Student: The target is a zinc-ribbon 15 domain-containing protein from Oscillospiraceae, possibly just one domain of it: MFFVGLAGIDGKVDYCGIAKGCSCPGCGGQSPFHVSKQYNCFHLFFLPLKKFHIHYAAVCPQCASIYELGPEKGAQAEAEGVVTISRMDLAPIRR

The starting antibody Fv, numbered sequentially along each chain, is: VH: QVQLVQSGAEVKKPGESVKVSCKASGYSSDVLAIHWVRQAPGQGLEWMGWIVAAYGNIQYNEKFKGRVTITADKSTSTAYMELSSLRSEDTAVYYCARGLGTMDYWGQGTTVTVSS VL: DIQMTQSPSSLSASVGDRVTITCKASQNIKKFLAWYQQKPGKAPKLLISSADVLQSGVPSRFSGSGSGTDFTLTISSLQPEDFATYFCQQDRSKPYTFGQGTKVEIK

Where do they meet?

Tutor: Mostly across the target's strands. VH reaches target V13, Y15, H34, Q38, V59 and I66, plus the loop holding P61 and C63. VL covers target Y15, C16, I18 and the stretch from E78 to G81. All structures and binding outcomes here are computational estimates, and none has been measured.

Student: What does S to D at position 50 of VL do?

Tutor: It is predicted to be strongly deleterious. VL S50 lies against target I18 and hydrogen-bonds to the backbone of G81, while the variant has no reliable placement. Aspartate probably brings an unwelcome charge beside I18 and cannot donate a hydrogen bond as serine can.

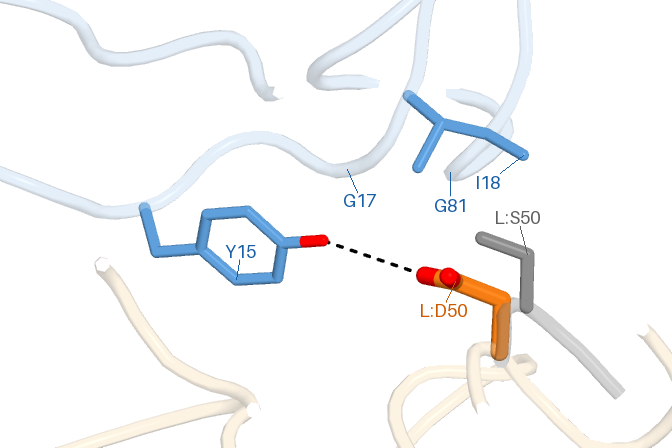
S to D at VL position 50 near target Y15, I18 and G81, with the old side chain gray, the new one orange and target residues blue. In every panel, a dashed line is a polar contact in that particular model; some don't hold up in repeat predictions, and the text doesn't count them.

Student: And Y to H at position 27 of VH, with V to T at position 53 of VL?

Tutor: The predicted effect is positive, so this becomes the working design. VH H27 rests against target C63, where tyrosine has no stable contact. VL T53 keeps valine's contact with target I18 while adding a hydroxyl. Either substitution could be responsible.

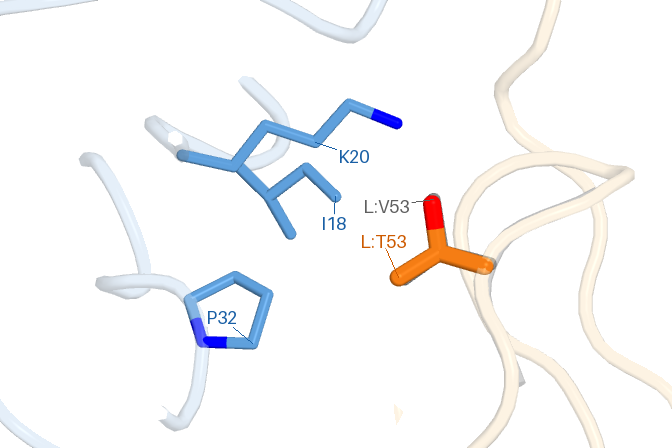
V to T at VL position 53, with target I18, K20 and P32.

Student: What about S to R at position 49 and D to Y at position 91, both in VL?

Tutor: That variant is far less likely to bind, by the model. VL S49 only grazes target I18, and VL D91 sits against Y15. Both replacements are much bulkier and may crowd the interface, but no dependable complex emerges to show it.

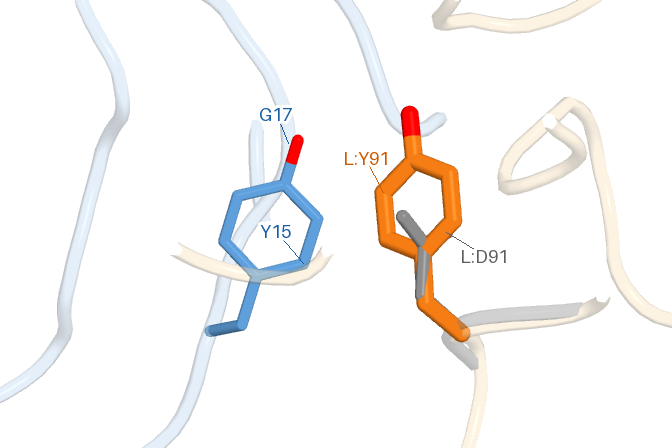
D to Y at VL position 91, laid onto the earlier design's pose, with target Y15 and G17.

Student: Suppose we pair L to K at position 100 of VH with S to Y at position 49 of VL.

Tutor: The predicted effect is strongly negative, and the binding mode becomes uncertain. VH L100 nestles against target Y15 and H34. Lysine could bury a charge there, or tyrosine could be too large beside I18.

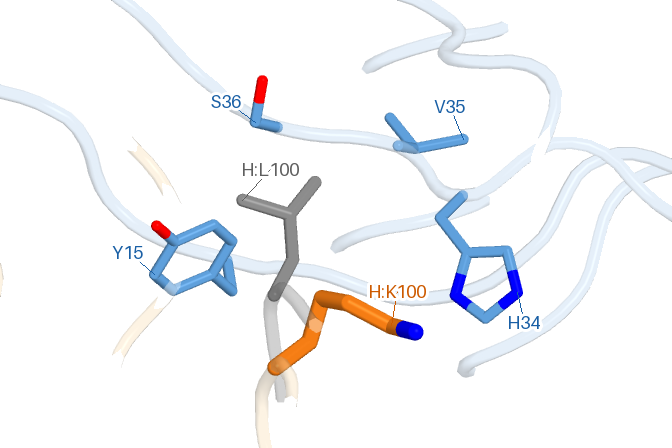
L to K at VH position 100, with target Y15, H34 and S36.

Student: How does K to R at position 30 of VL fare?

Tutor: It is predicted to be deleterious. Arginine keeps lysine's contact and salt bridge with target E80 and adds a hydrogen bond to the A79 backbone. However, VH V31 loses target V59, so a shift elsewhere may outweigh the local gain.

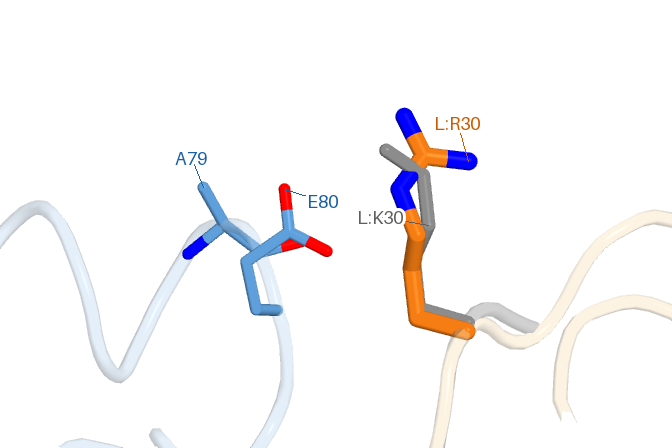
K to R at VL position 30, with target A79 and E80.

Student: What of L to Y at position 100 of VH, plus F to Y at position 32 of VL?

Tutor: By the model, binding is much less likely, with no trustworthy pose. VL F32 starts out surrounded by target Y15, C16, E78, E80 and G81, perhaps leaving no room for a hydroxyl. A ring replacing VH L100 might equally disturb the fit against Y15 and H34.

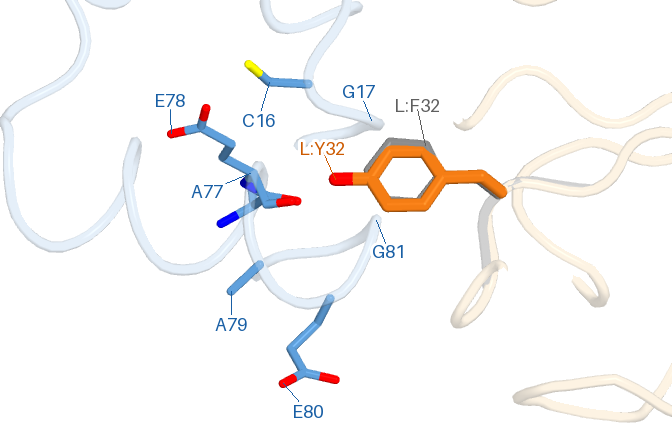
F to Y at VL position 32, laid onto the earlier design's pose, with target C16, G17 and A77 through G81.

Student: And in VL, D to E at position 91 with Y to S at position 96?

Tutor: Together they are predicted to be highly deleterious. VL E91 still touches target Y15, but serine gives up VL Y96's light contact with it. VH L100 trades target H34 for S36, and VH V31 loses V59. New backbone hydrogen bonds to target P61 and A79 apparently do not compensate.

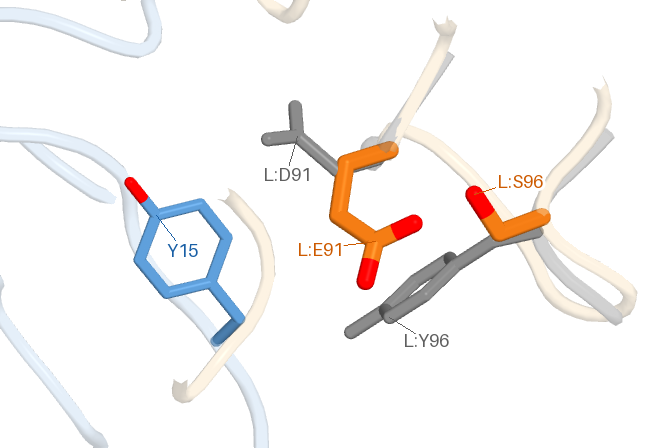
D to E at VL position 91 and Y to S at VL position 96, with target Y15.

Student: What if D to Y at position 91 of VL comes with Y to F at position 105 of VH?

Tutor: The predicted effect is very negative, and the antibody cannot be placed with confidence. VH Y105 only brushes target P61. Tyrosine at VL 91 now appears in two poor variants, suggesting crowding at target Y15, though it is never tested alone.

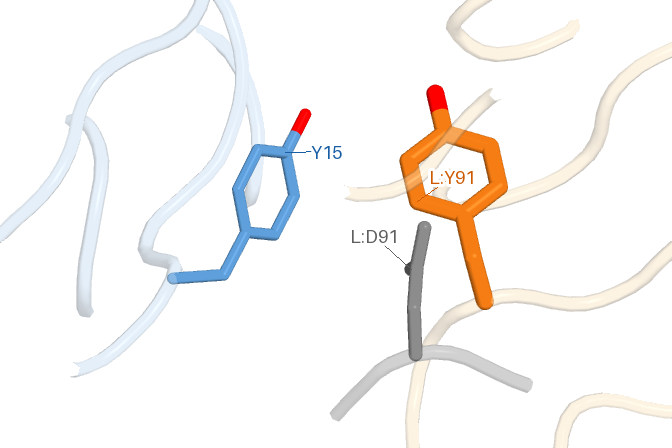
D to Y at VL position 91, with target Y15.

Student: How about Y to F at position 55 of VH?

Tutor: That is predicted to be neutral, and the working design stays. The ring still lies against target V13 and Q38 but loses its hydrogen bond to Q38, while VH N57 gains one to the target G11 backbone. The hydroxyl seems dispensable.

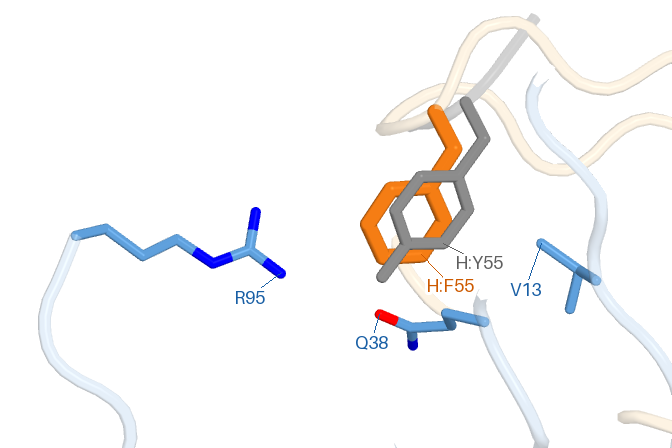
Y to F at VH position 55, with target V13, Q38 and R95.

Student: And Y to D at position 96 of VL?

Tutor: The model makes binding far less likely and settles on no clear pose. VL Y96 scarcely contacts target Y15, so direct contact explains little. Since the serine variant also fares badly, the ring may support the surrounding loops or the VH–VL pairing.

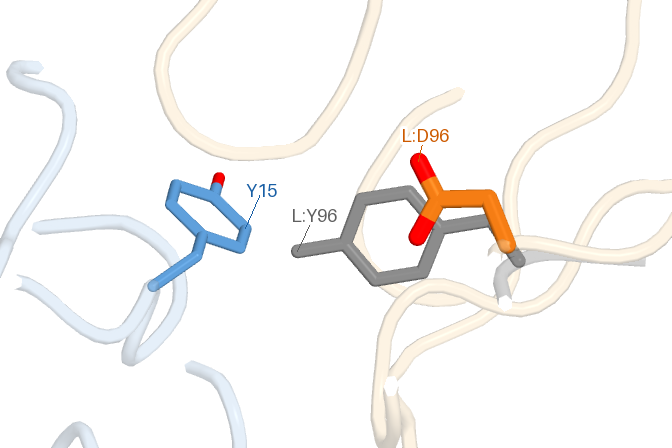
Y to D at VL position 96, with target Y15.

Student: What happens with Y to Q at position 55 of VH and F to V at position 32 of VL?

Tutor: The predicted effect is negative. VH Q55 hydrogen-bonds to target Q38 but lacks the ring's packing, although VH W50 and V52 pick up V13. VL V32 retains target Y15 while losing C16, E78, E80 and G81. That emptied space is a plausible cause, but it is not isolated.

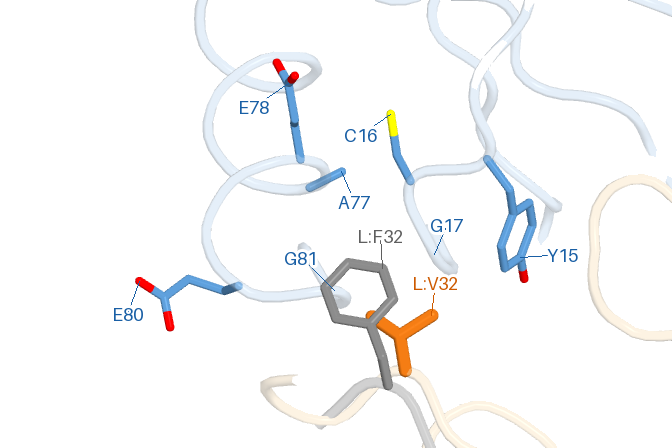
F to V at VL position 32, with target Y15, C16, E78, E80 and G81.

Student: And Y to F at position 55 of VH, this time with S to P at position 49 of VL?

Tutor: This is predicted to be beneficial, and both substitutions enter the working design. VH F55 keeps target V13 and Q38. VL P49, a framework residue, presses against target I18, which serine hardly reaches. Because F55 alone is neutral, the gain probably comes from proline's compact, nonpolar ring.

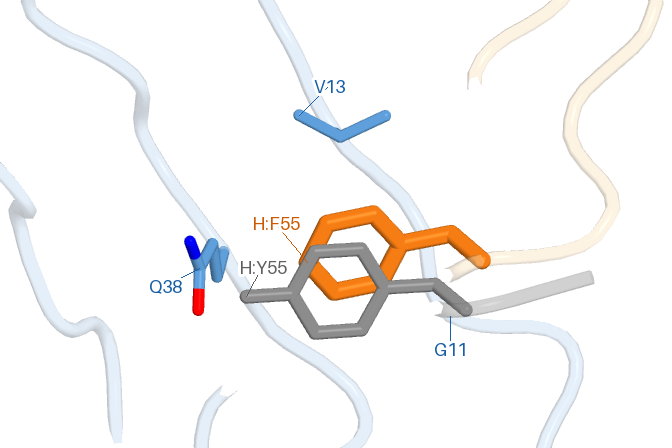
Y to F at VH position 55, with target G11, V13 and Q38.

Student: What about N to W at position 57 of VH and S to Y at position 50 of VL?

Tutor: A large negative effect is predicted, with no credible complex. VH N57 touches target V13, and VL S50 fits against I18 while bonding to the G81 backbone. Either large ring could obstruct, though the earlier aspartate also suggests VL 50 is restrictive.

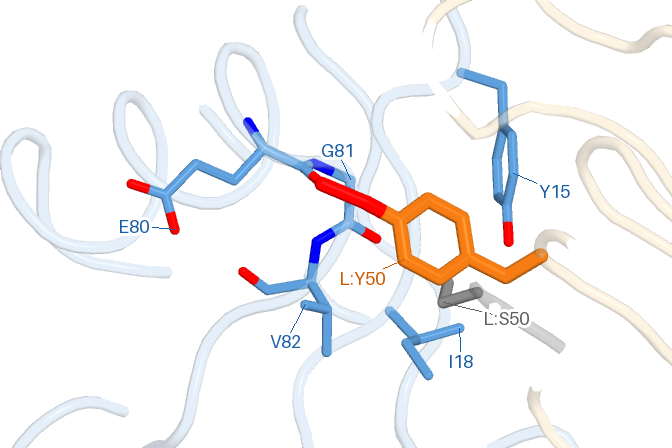
S to Y at VL position 50, with target I18, G81 and V82.

Student: How does R to Y at position 98 of VH turn out?

Tutor: It is more likely to bind, by the model, and becomes the working design. Tyrosine gives up arginine's hydrogen bond to the target P61 backbone but stays against that proline. VH L32 also reaches P61 and VL S56 meets target Q30, while VL K30 loses its salt bridge to E80. Aromatic rings pair well with proline, which may explain the gain.

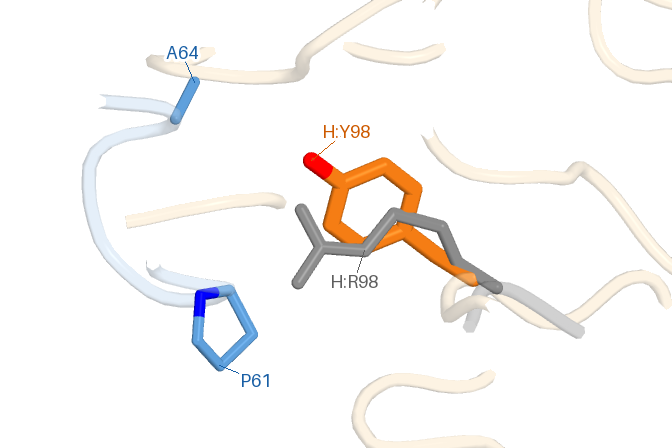
R to Y at VH position 98, with target P61 and A64.

Student: And in VH, S to T at position 28 with L to Y at position 100?

Tutor: The pair is predicted to be strongly deleterious. Either residue at VH 28 merely skims target A64. VH L100 by now contacts target Y15, H34 and S36, and its backbone hydrogen-bonds to H34. Tyrosine keeps Y15 and reaches V59 but loses the rest. VH S29, V31 and L32 also lose contacts, so despite gains elsewhere, the ring probably unseats VH.

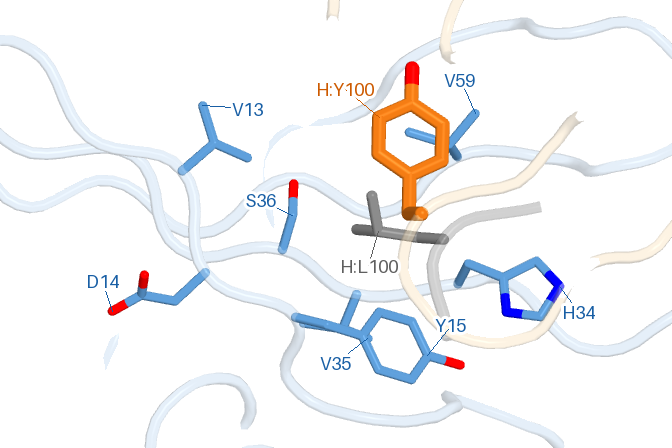
L to Y at VH position 100, with target Y15, H34, S36 and V59.

Student: What of Y to S at position 105 of VH with T to E at position 53 of VL?

Tutor: Binding becomes much less likely, by the model. VL E53 keeps target I18, reaches P32 and turns threonine's hydrogen bond with K20 into a salt bridge. But serine drops VH Y105's faint contacts with target P61 and Q62, and VH H27, S29 and V31 lose C63, A64 and V59, respectively. Those losses may outweigh the salt bridge, whichever substitution causes them.

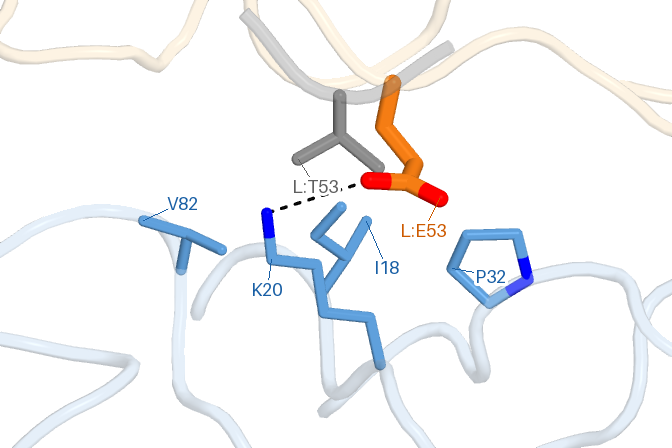
T to E at VL position 53, with target I18, K20 and P32.

Student: And F to S at position 55 of VH?

Tutor: The predicted effect is neutral, so phenylalanine stays. Serine leaves target V13 and Q38 and touches G8 instead. Apparently the ring is not essential, which points further to VL V32 in the earlier glutamine variant.

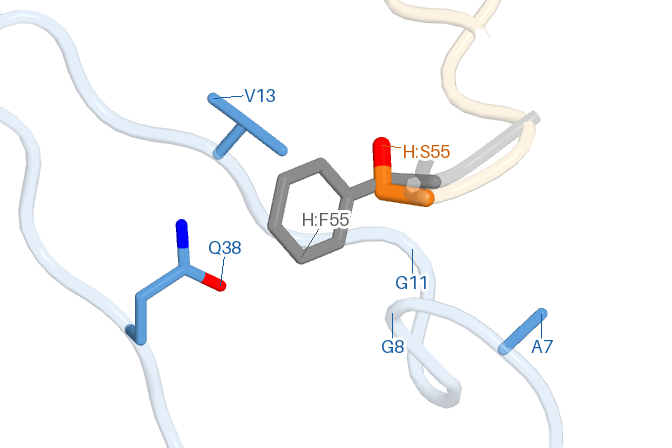
F to S at VH position 55, with target G8, V13 and Q38.

Student: Which design is best overall?

Tutor: The working design, carrying VH H27, F55 and Y98 with VL P49 and T53. It has a confidently modelled interface and is predicted to be far more likely to bind than the start: VH: QVQLVQSGAEVKKPGESVKVSCKASGHSSDVLAIHWVRQAPGQGLEWMGWIVAAFGNIQYNEKFKGRVTITADKSTSTAYMELSSLRSEDTAVYYCAYGLGTMDYWGQGTTVTVSS VL: DIQMTQSPSSLSASVGDRVTITCKASQNIKKFLAWYQQKPGKAPKLLIPSADTLQSGVPSRFSGSGSGTDFTLTISSLQPEDFATYFCQQDRSKPYTFGQGTKVEIK

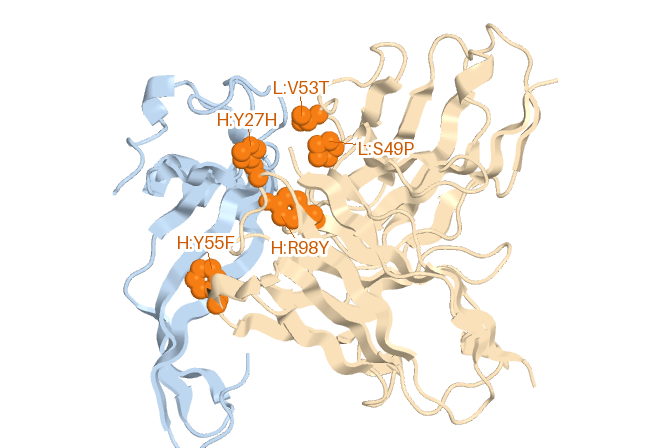
The final complex, with the target pale blue, the binder pale orange and side chains that differ from the start as orange spheres.

Student: So what does this target want from a binder?

Tutor: The predictions favor close, mostly nonpolar packing. Around target Y15 and H34, they favor leucine at VH 100, phenylalanine at VL 32 and aspartate at VL 91, with tyrosine retained at VL 96. Target I18 suits compact VL residues: proline at 49, serine at 50 bonding to the G81 backbone, and threonine at 53 bonding to K20.

Near target V59 and the P61 loop, they favor tyrosine at VH 98, supported by VH H27, V31 and L32. Lysine is preferred to arginine at VL 30, whereas VH 55 accepts tyrosine, phenylalanine or serine.

They disfavor aspartate at VL 50 or 96 and, on evidence from paired substitutions, added bulk at VH 100 or VL 49, 50 and 91. An extra hydrogen bond or salt bridge offers no predicted advantage in the variants that lose packing elsewhere.